# Mutating a minibinder against a Knr4/Smi1-like protein

The target was a Knr4/Smi1-like domain-containing protein from Alphaproteobacteria.

Target sequence: MTQRLFASIQITRAATQDELAALETAIGDLPPSYRTFAETYGTGRTNDLLLIFMPFSCPSGTFEDRGRGLTDVLDDFVAHWIADGGRLGDLDCLEPYDEESVGVAARYNELVFFATSENGESFCWLRTDDRFAFYTLDRAFLSVRYGGDDLLAMIGDMQTDKVKRLLGTGYEPLPSSFVGLR

Starting binder sequence: MKKDLRRFIMLVRMVPFGGEDFAREVREEARRLVEEYGLDEEFLDYVLRIADGDYELIEEFADYVEERYLS

The two are predicted to dock like this:
Amino acid sequence: MTQRLFASIQITRAATQDELAALETAIGDLPPSYRTFAETYGTGRTNDLLLIFMPFSCPSGTFEDRGRGLTDVLDDFVAHWIADGGRLGDLDCLEPYDEESVGVAARYNELVFFATSENGESFCWLRTDDRFAFYTLDRAFLSVRYGGDDLLAMIGDMQTDKVKRLLGTGYEPLPSSFVGLR
Amino acid sequence: MKKDLRRFIMLVRMVPFGGEDFAREVREEARRLVEEYGLDEEFLDYVLRIADGDYELIEEFADYVEERYLS
């Protein structure tokens, strides 16, 4: 058997198919790995750091409200940048940390935010055709790092030394835990 | 100064999404900006209250910074 995603698991409330379908109506297609995570684990603290948004009312807020909040912050920054005469190609945020993140800034208005960390990082995906790419964003959206094409794999990678690539060299492997929010 | 302050407004707007360590770092950044640019007491007072959980002040803070330093 391969390693379990979490060594310690406490589930409070997972998402239903109807809730996920309603979310898709509101924001578009969801990555299959996000659906799997939402249906299996739901609202909670992942790896003792990440708060992944869910399509229902919970203490951290709904996916739509939290995602819109982050989208609004980014859109306001870009709007002021352009209004001040800046060009999108020179945007002073979303700097690619790796080759796979080149071009993300040009598609800033397509980003779907699905999680935050308690340290101020943000997490989003981009859809290209039928595929999804996951990204981690530094505080204030300064830099973009590629997180792969599977949310569950990304969560598992954060529990290993690969966390240094995903969140920065100051990180050590994160706890292998999921604790449901109340 | 203006670029730093616009980025800081972004950072403050993200405080509700993070935890206590992030809020502490936002306080520290506010103090750095006040020292570097000679910003007034009101700037720091806003940020300390927001970092303590008064998130209704966030947009008031953004408006204050816009009017006083970015106009």

All structures and effects on binding described here were computed, not measured.

## 1. p.Met10Val/p.Met14Phe

Predicted affinity fell with p.Met10Val/p.Met14Phe, both in the binder's first helix. The shorter Val10 lost target Phe77, while Phe14 kept target Phe141 and added Leu70, Gly120 and Ser122. Binder Phe17 also lost its backbone hydrogen bond to target Thr116. The losses may have outweighed the new packing, and the starting sequence remained the working design.

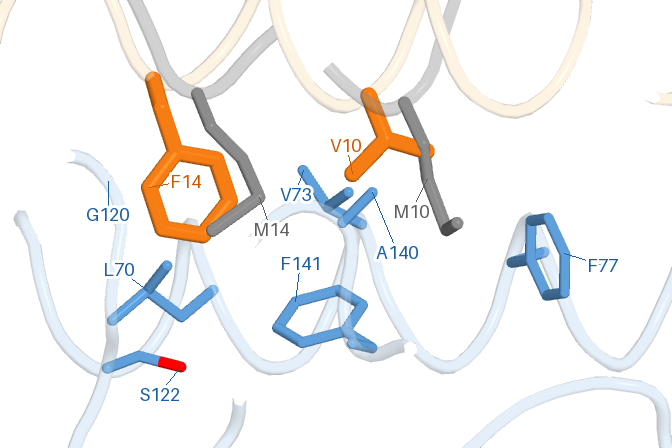
Binder p.Met10Val/p.Met14Phe (old side chains gray, new orange), with target residues including Leu70, Phe77 and Phe141 in blue. Dashes in these pictures mark polar contacts in a single prediction; some don't hold up in repeat predictions, and the text doesn't count them.

## 2. p.Phe17Tyr/p.Glu66Gln

With p.Phe17Tyr/p.Glu66Gln, predicted binding was much weaker. Binder Phe17 had rested against target Arg66, Gly69, Leu70 and Thr116; tyrosine lost Gly69, perhaps shifting to accommodate its hydroxyl. In the binder's fourth helix, Gln66 gave up glutamate's hydrogen bond to target His80. Either change could have been responsible.

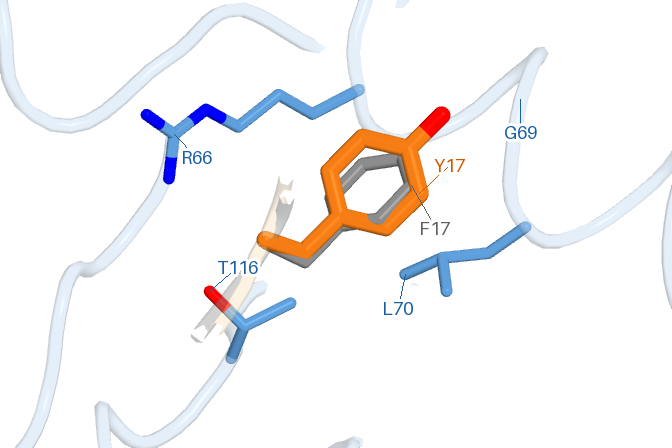
Binder p.Phe17Tyr beside target Arg66, Gly69, Leu70 and Thr116.

## 3. p.Phe22Tyr/p.Glu66Asp

The pair p.Phe22Tyr/p.Glu66Asp was predicted to destabilize the complex. Phe22, in the binder's second helix, had covered target Asn119, Gly120 and Arg139, but tyrosine retained only Arg139. Binder Asp66, one methylene shorter than glutamate, no longer bonded to target His80.

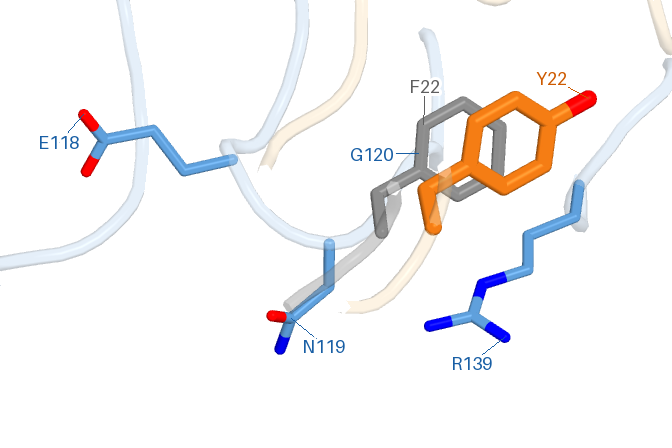
Binder p.Phe22Tyr with target Glu118, Asn119, Gly120 and Arg139.

## 4. p.Lys3Ile/p.Phe22Asn

Predicted binding was weaker for p.Lys3Ile/p.Phe22Asn. Ile3 reached target Phe77 and Trp81, where lysine had found no lasting partner. The small, polar Asn22 hydrogen-bonded to target Arg139 but left Asn119 and Gly120. Binder Arg7 lost its salt bridge to target Asp92, and binder Phe17 and Gly19 lost backbone hydrogen bonds, so the added hydrophobic contact apparently could not compensate.

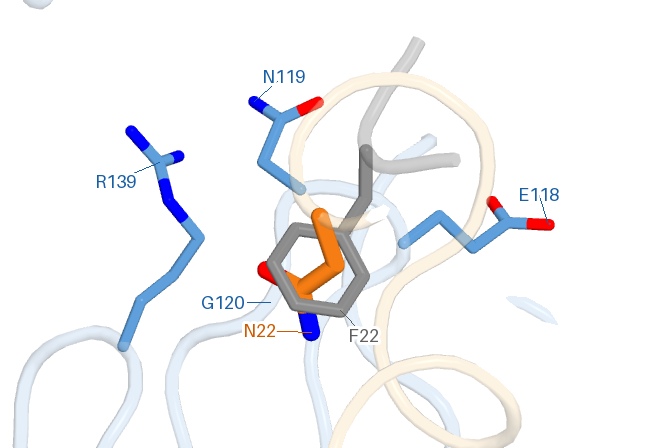
Binder p.Phe22Asn near target Asn119, Gly120 and Arg139.

## 5. p.Phe17Trp/p.Phe22Arg

Predicted affinity fell sharply with p.Phe17Trp/p.Phe22Arg. The bulkier Trp17 held only target Arg66 and Gly69. Binder Arg22 hydrogen-bonded to the backbone of target Arg139 but brought two positive charges together, probably at a cost. The backbone bond between binder Gly19 and target Glu118 also disappeared.

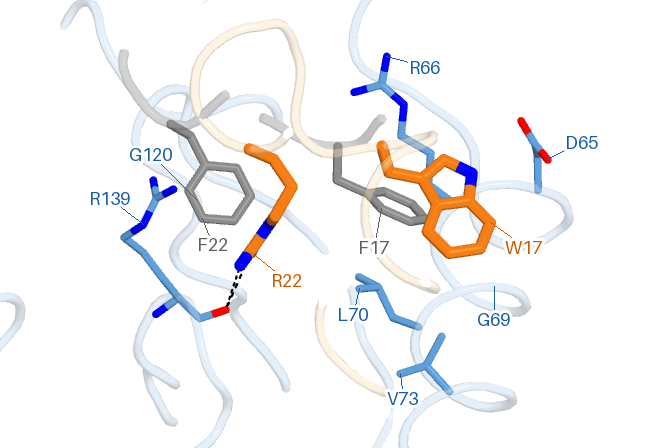
Binder p.Phe17Trp/p.Phe22Arg with target Arg66, Gly69, Leu70 and Arg139.

## 6. p.Arg13Lys/p.Phe17Leu

The design carrying p.Arg13Lys/p.Phe17Leu had far weaker predicted binding. Lys13 preserved arginine's contact with target Val73 and salt bridge to Asp76. Leu17 lost target Gly69 and Thr116, suggesting that a branched chain replaced the flat ring poorly, although neither mutation was tested alone.

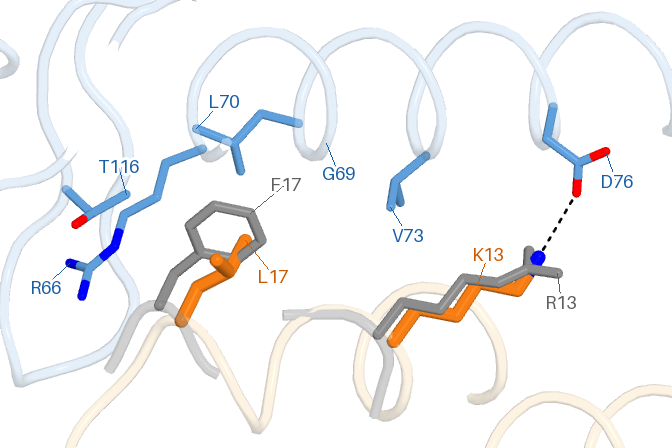
Binder p.Arg13Lys/p.Phe17Leu beside target Gly69, Val73, Asp76 and Thr116.

## 7. p.Phe17Ser

On its own, p.Phe17Ser was predicted to destabilize the complex severely. Serine touched target Thr116 but left Arg66, Gly69 and Leu70 on the target helix. This isolated binder position 17 as important, probably because its ring buried surface that a small polar group could not.

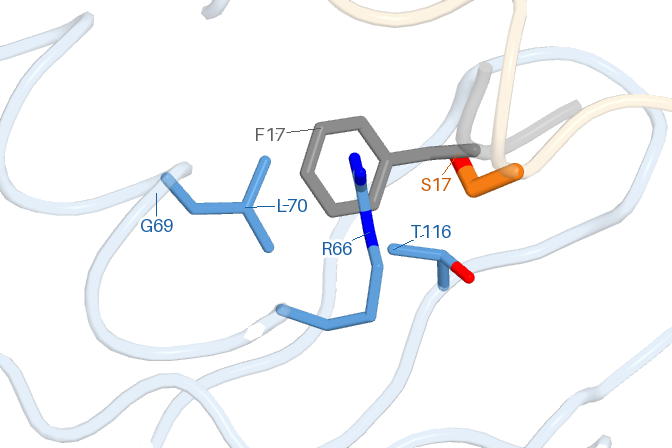
Binder p.Phe17Ser with target Arg66, Gly69, Leu70 and Thr116.

## 8. p.Phe17Trp

The single mutation p.Phe17Trp lowered predicted affinity greatly. Tryptophan still met target Arg66, Gly69 and Leu70, but lost both packing and the backbone hydrogen bond at Thr116. Aromatic character was not enough; the site seemed to require phenylalanine's size and shape.

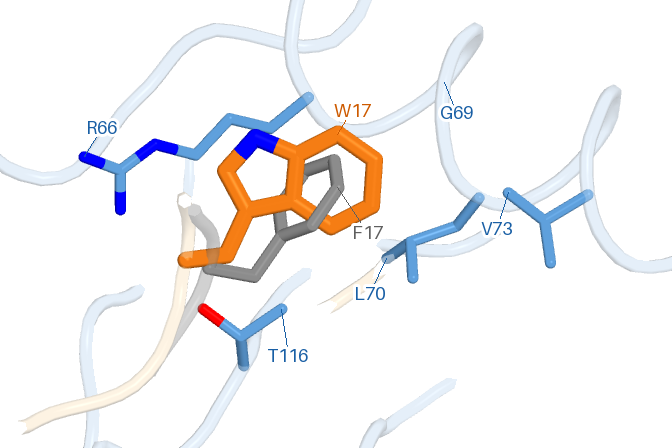
Binder p.Phe17Trp among target Arg66, Gly69, Leu70, Val73 and Thr116.

## 9. p.Leu11Lys/p.Phe17His

After p.Leu11Lys/p.Phe17His, predicted binding was much weaker. Lys11 settled against target Ala140, which leucine had only grazed, but the smaller, more polar ring of His17 kept only target Leu70. Binder Met10 and Phe22 also lost target Phe141 and Asn119, respectively. The result fit the sensitivity of position 17, though Lys11 may have contributed.

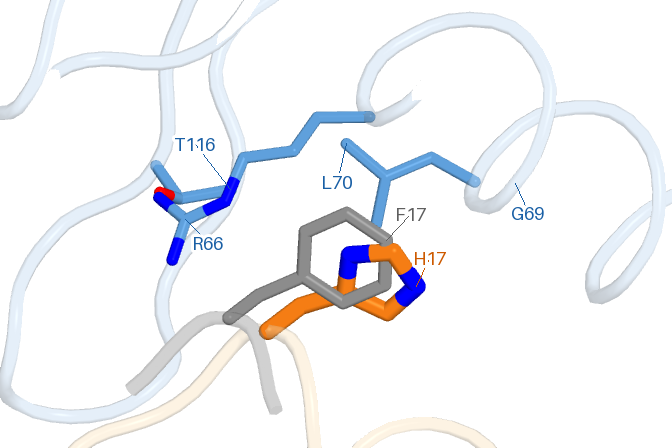
Binder p.Phe17His near target Arg66, Gly69, Leu70 and Thr116.

## 10. p.Lys3Arg

Predicted affinity was essentially unchanged by p.Lys3Arg. Unlike lysine, arginine lay against target Asp92 and formed a salt bridge with it. That aspartate already paired with binder Arg7, so a second partner may have added little. The mutation was not kept.

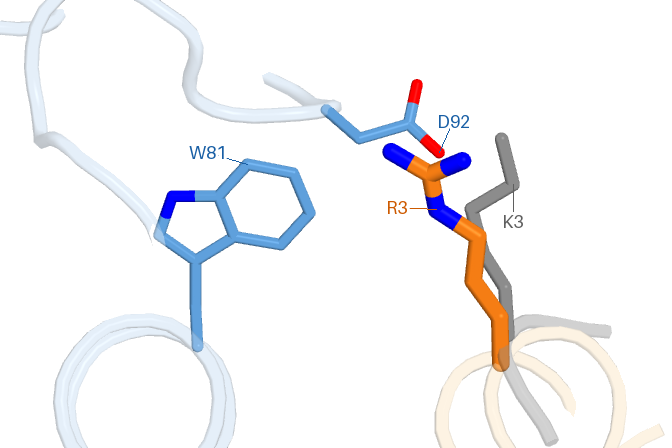
Binder p.Lys3Arg with target Trp81 and Asp92.

## 11. p.Leu11Phe/p.Phe17Asp

Introducing p.Leu11Phe/p.Phe17Asp caused a steep fall in predicted affinity. Neither new residue could be placed reliably, so contacts could not explain the result. Putting a charge where the binder's Phe17 ring had sat was a plausible cause.

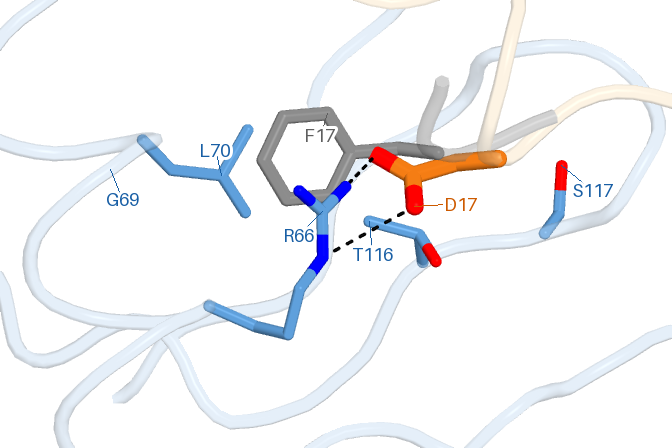
Binder p.Phe17Asp with target Arg66, Gly69, Leu70, Thr116 and Ser117.

## 12. p.Met14Phe

Predicted affinity rose with p.Met14Phe, which became the working design. Methionine had contacted only target Phe141, whereas the rigid ring spanned from Leu70 on the target helix to loop residues Arg139, Ala140 and Phe141. This broader packing apparently outweighed several losses, including binder Phe17's backbone bond to target Thr116. Design 1 differed only by Val10, marking valine as the liability there.

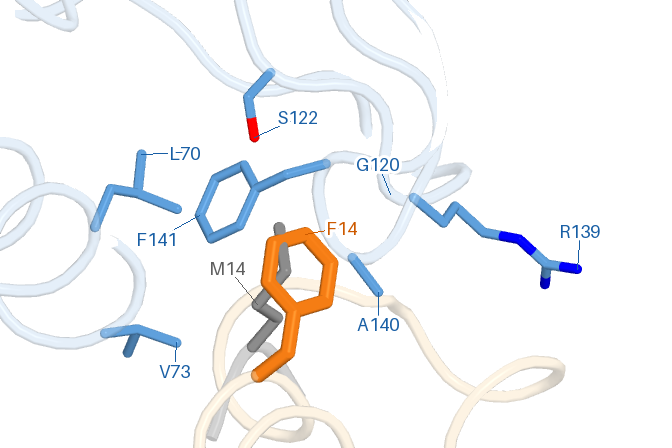
Binder p.Met14Phe among target Leu70, Arg139, Ala140 and Phe141.

## 13. p.Leu11Tyr/p.Phe14Tyr

Together, p.Leu11Tyr/p.Phe14Tyr were predicted to stabilize the complex further, and both entered the working design. Tyr14 kept the ring's contacts and added a hydrogen bond to the backbone of target Gly120, presumably through its hydroxyl. Tyr11 lay against target Ala140 and Leu142, where leucine had merely brushed Ala140. Their contributions could not be separated.

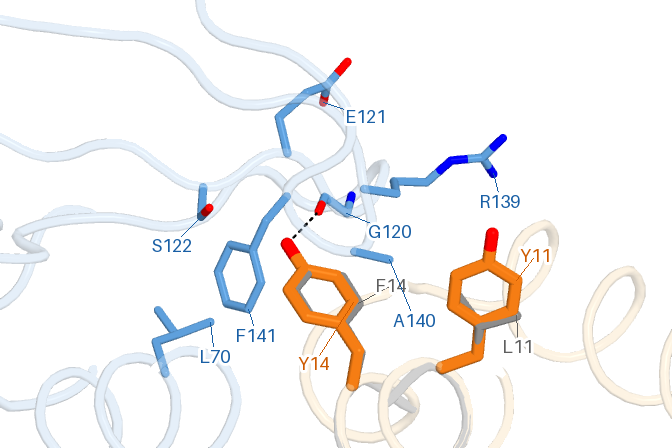
Binder p.Leu11Tyr/p.Phe14Tyr with target Leu70, Gly120, Ala140 and Phe141.

## 14. p.Met10Ser/p.Glu66Arg

Against the new working design, p.Met10Ser/p.Glu66Arg made predicted binding far weaker. Ser10 still touched target Phe77 and gained hydrogen bonds to Asp76 and His80, while Arg66 lost glutamate's faint contact with target His80. Binder Tyr14 left target Leu70, and binder Arg7 lost its bond to the backbone of target Asp92. New polar bonds may have been a poor exchange for methionine's hydrophobic bulk, though Arg66 could have shared the blame.

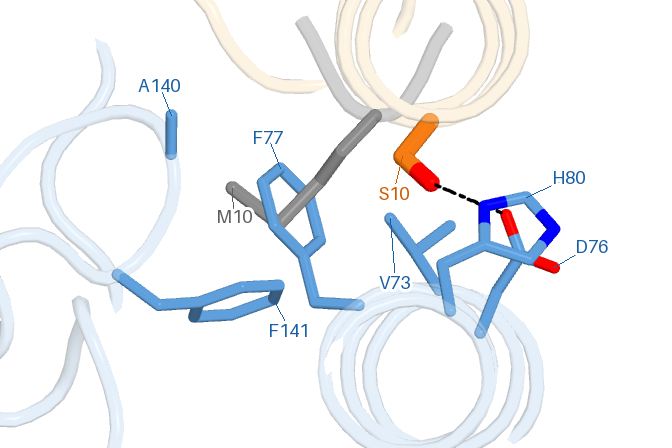
Binder p.Met10Ser beside target Asp76, Phe77 and His80.

## 15. p.Arg6Lys

The mutation p.Arg6Lys reduced predicted affinity. Lysine kept the salt bridge to target Asp84 but lost arginine's packing and hydrogen bond with His80. Charge alone seemed insufficient where the broad guanidinium group had engaged both residues.

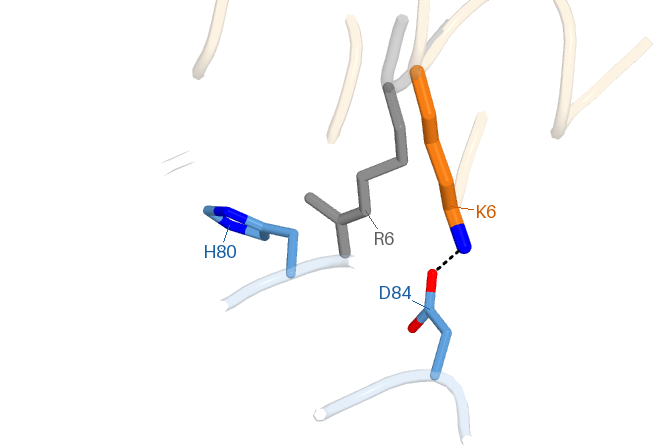
Binder p.Arg6Lys with target His80 and Asp84.

## 16. p.Lys3Glu/p.Glu66Tyr

With p.Lys3Glu/p.Glu66Tyr, predicted binding was weaker. Tyr66 made fuller contact with target His80, and Glu3 lost only lysine's glancing touch on target Trp81. These contacts did not explain the decline, although a negative charge near target Asp84 and Asp92 may have been unfavorable.

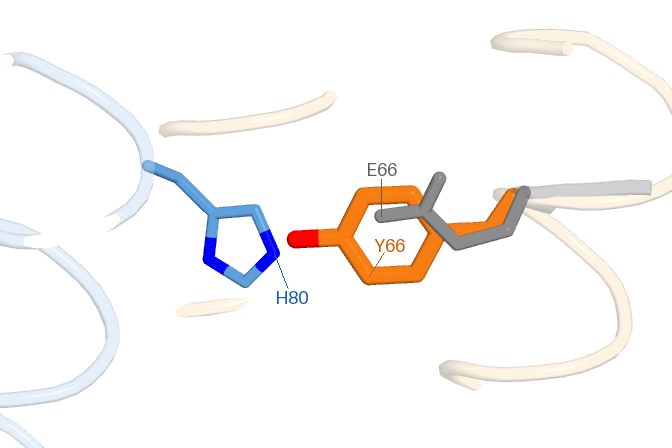
Binder p.Glu66Tyr beside target His80.

## What the predictions favored

Design 13 was the best overall, carrying p.Leu11Tyr/p.Met14Tyr relative to the start, with much stronger predicted binding and a confidently modelled interface.

Final binder sequence: MKKDLRRFIMYVRYVPFGGEDFAREVREEARRLVEEYGLDEEFLDYVLRIADGDYELIEEFADYVEERYLS

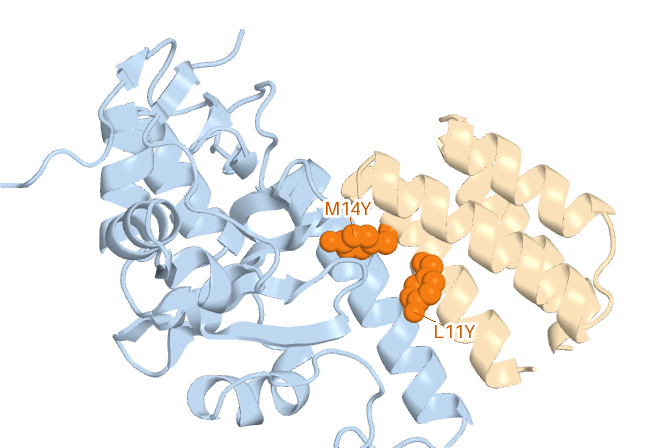
The final complex, with the target pale blue, the binder pale orange and side chains that differ from the start as orange spheres.

The predictions favored an aromatic, hydrophobic face on the binder's first helix. Phe17 fitted against target Arg66, Gly69 and Leu70, and every design replacing it fared far worse. Position 14 suited a ring bridging target Leu70 and the Arg139–Phe141 loop. The best combination paired binder Tyr14, bonded to target Gly120, with binder Tyr11 against target Ala140 and Leu142. Binder Met10, against target Phe77, and binder Phe22, against target Arg139 and Ala140, were best retained, although position 22 was never varied alone.

Around this core, complementary charges were favored: binder Lys2 and Arg6 with target Asp84, binder Arg7 with target Asp92, binder Arg13 with target Asp76, and binder Glu25 with target Arg139. Position 6 preferred arginine, which also engaged target His80.

The predictions argued against resizing or adding polarity to position 17, shortening position 10 and, more tentatively, placing positive charge beside target Arg139. Extra peripheral contacts from positions 3 and 66 brought no predicted gain in the designs tried.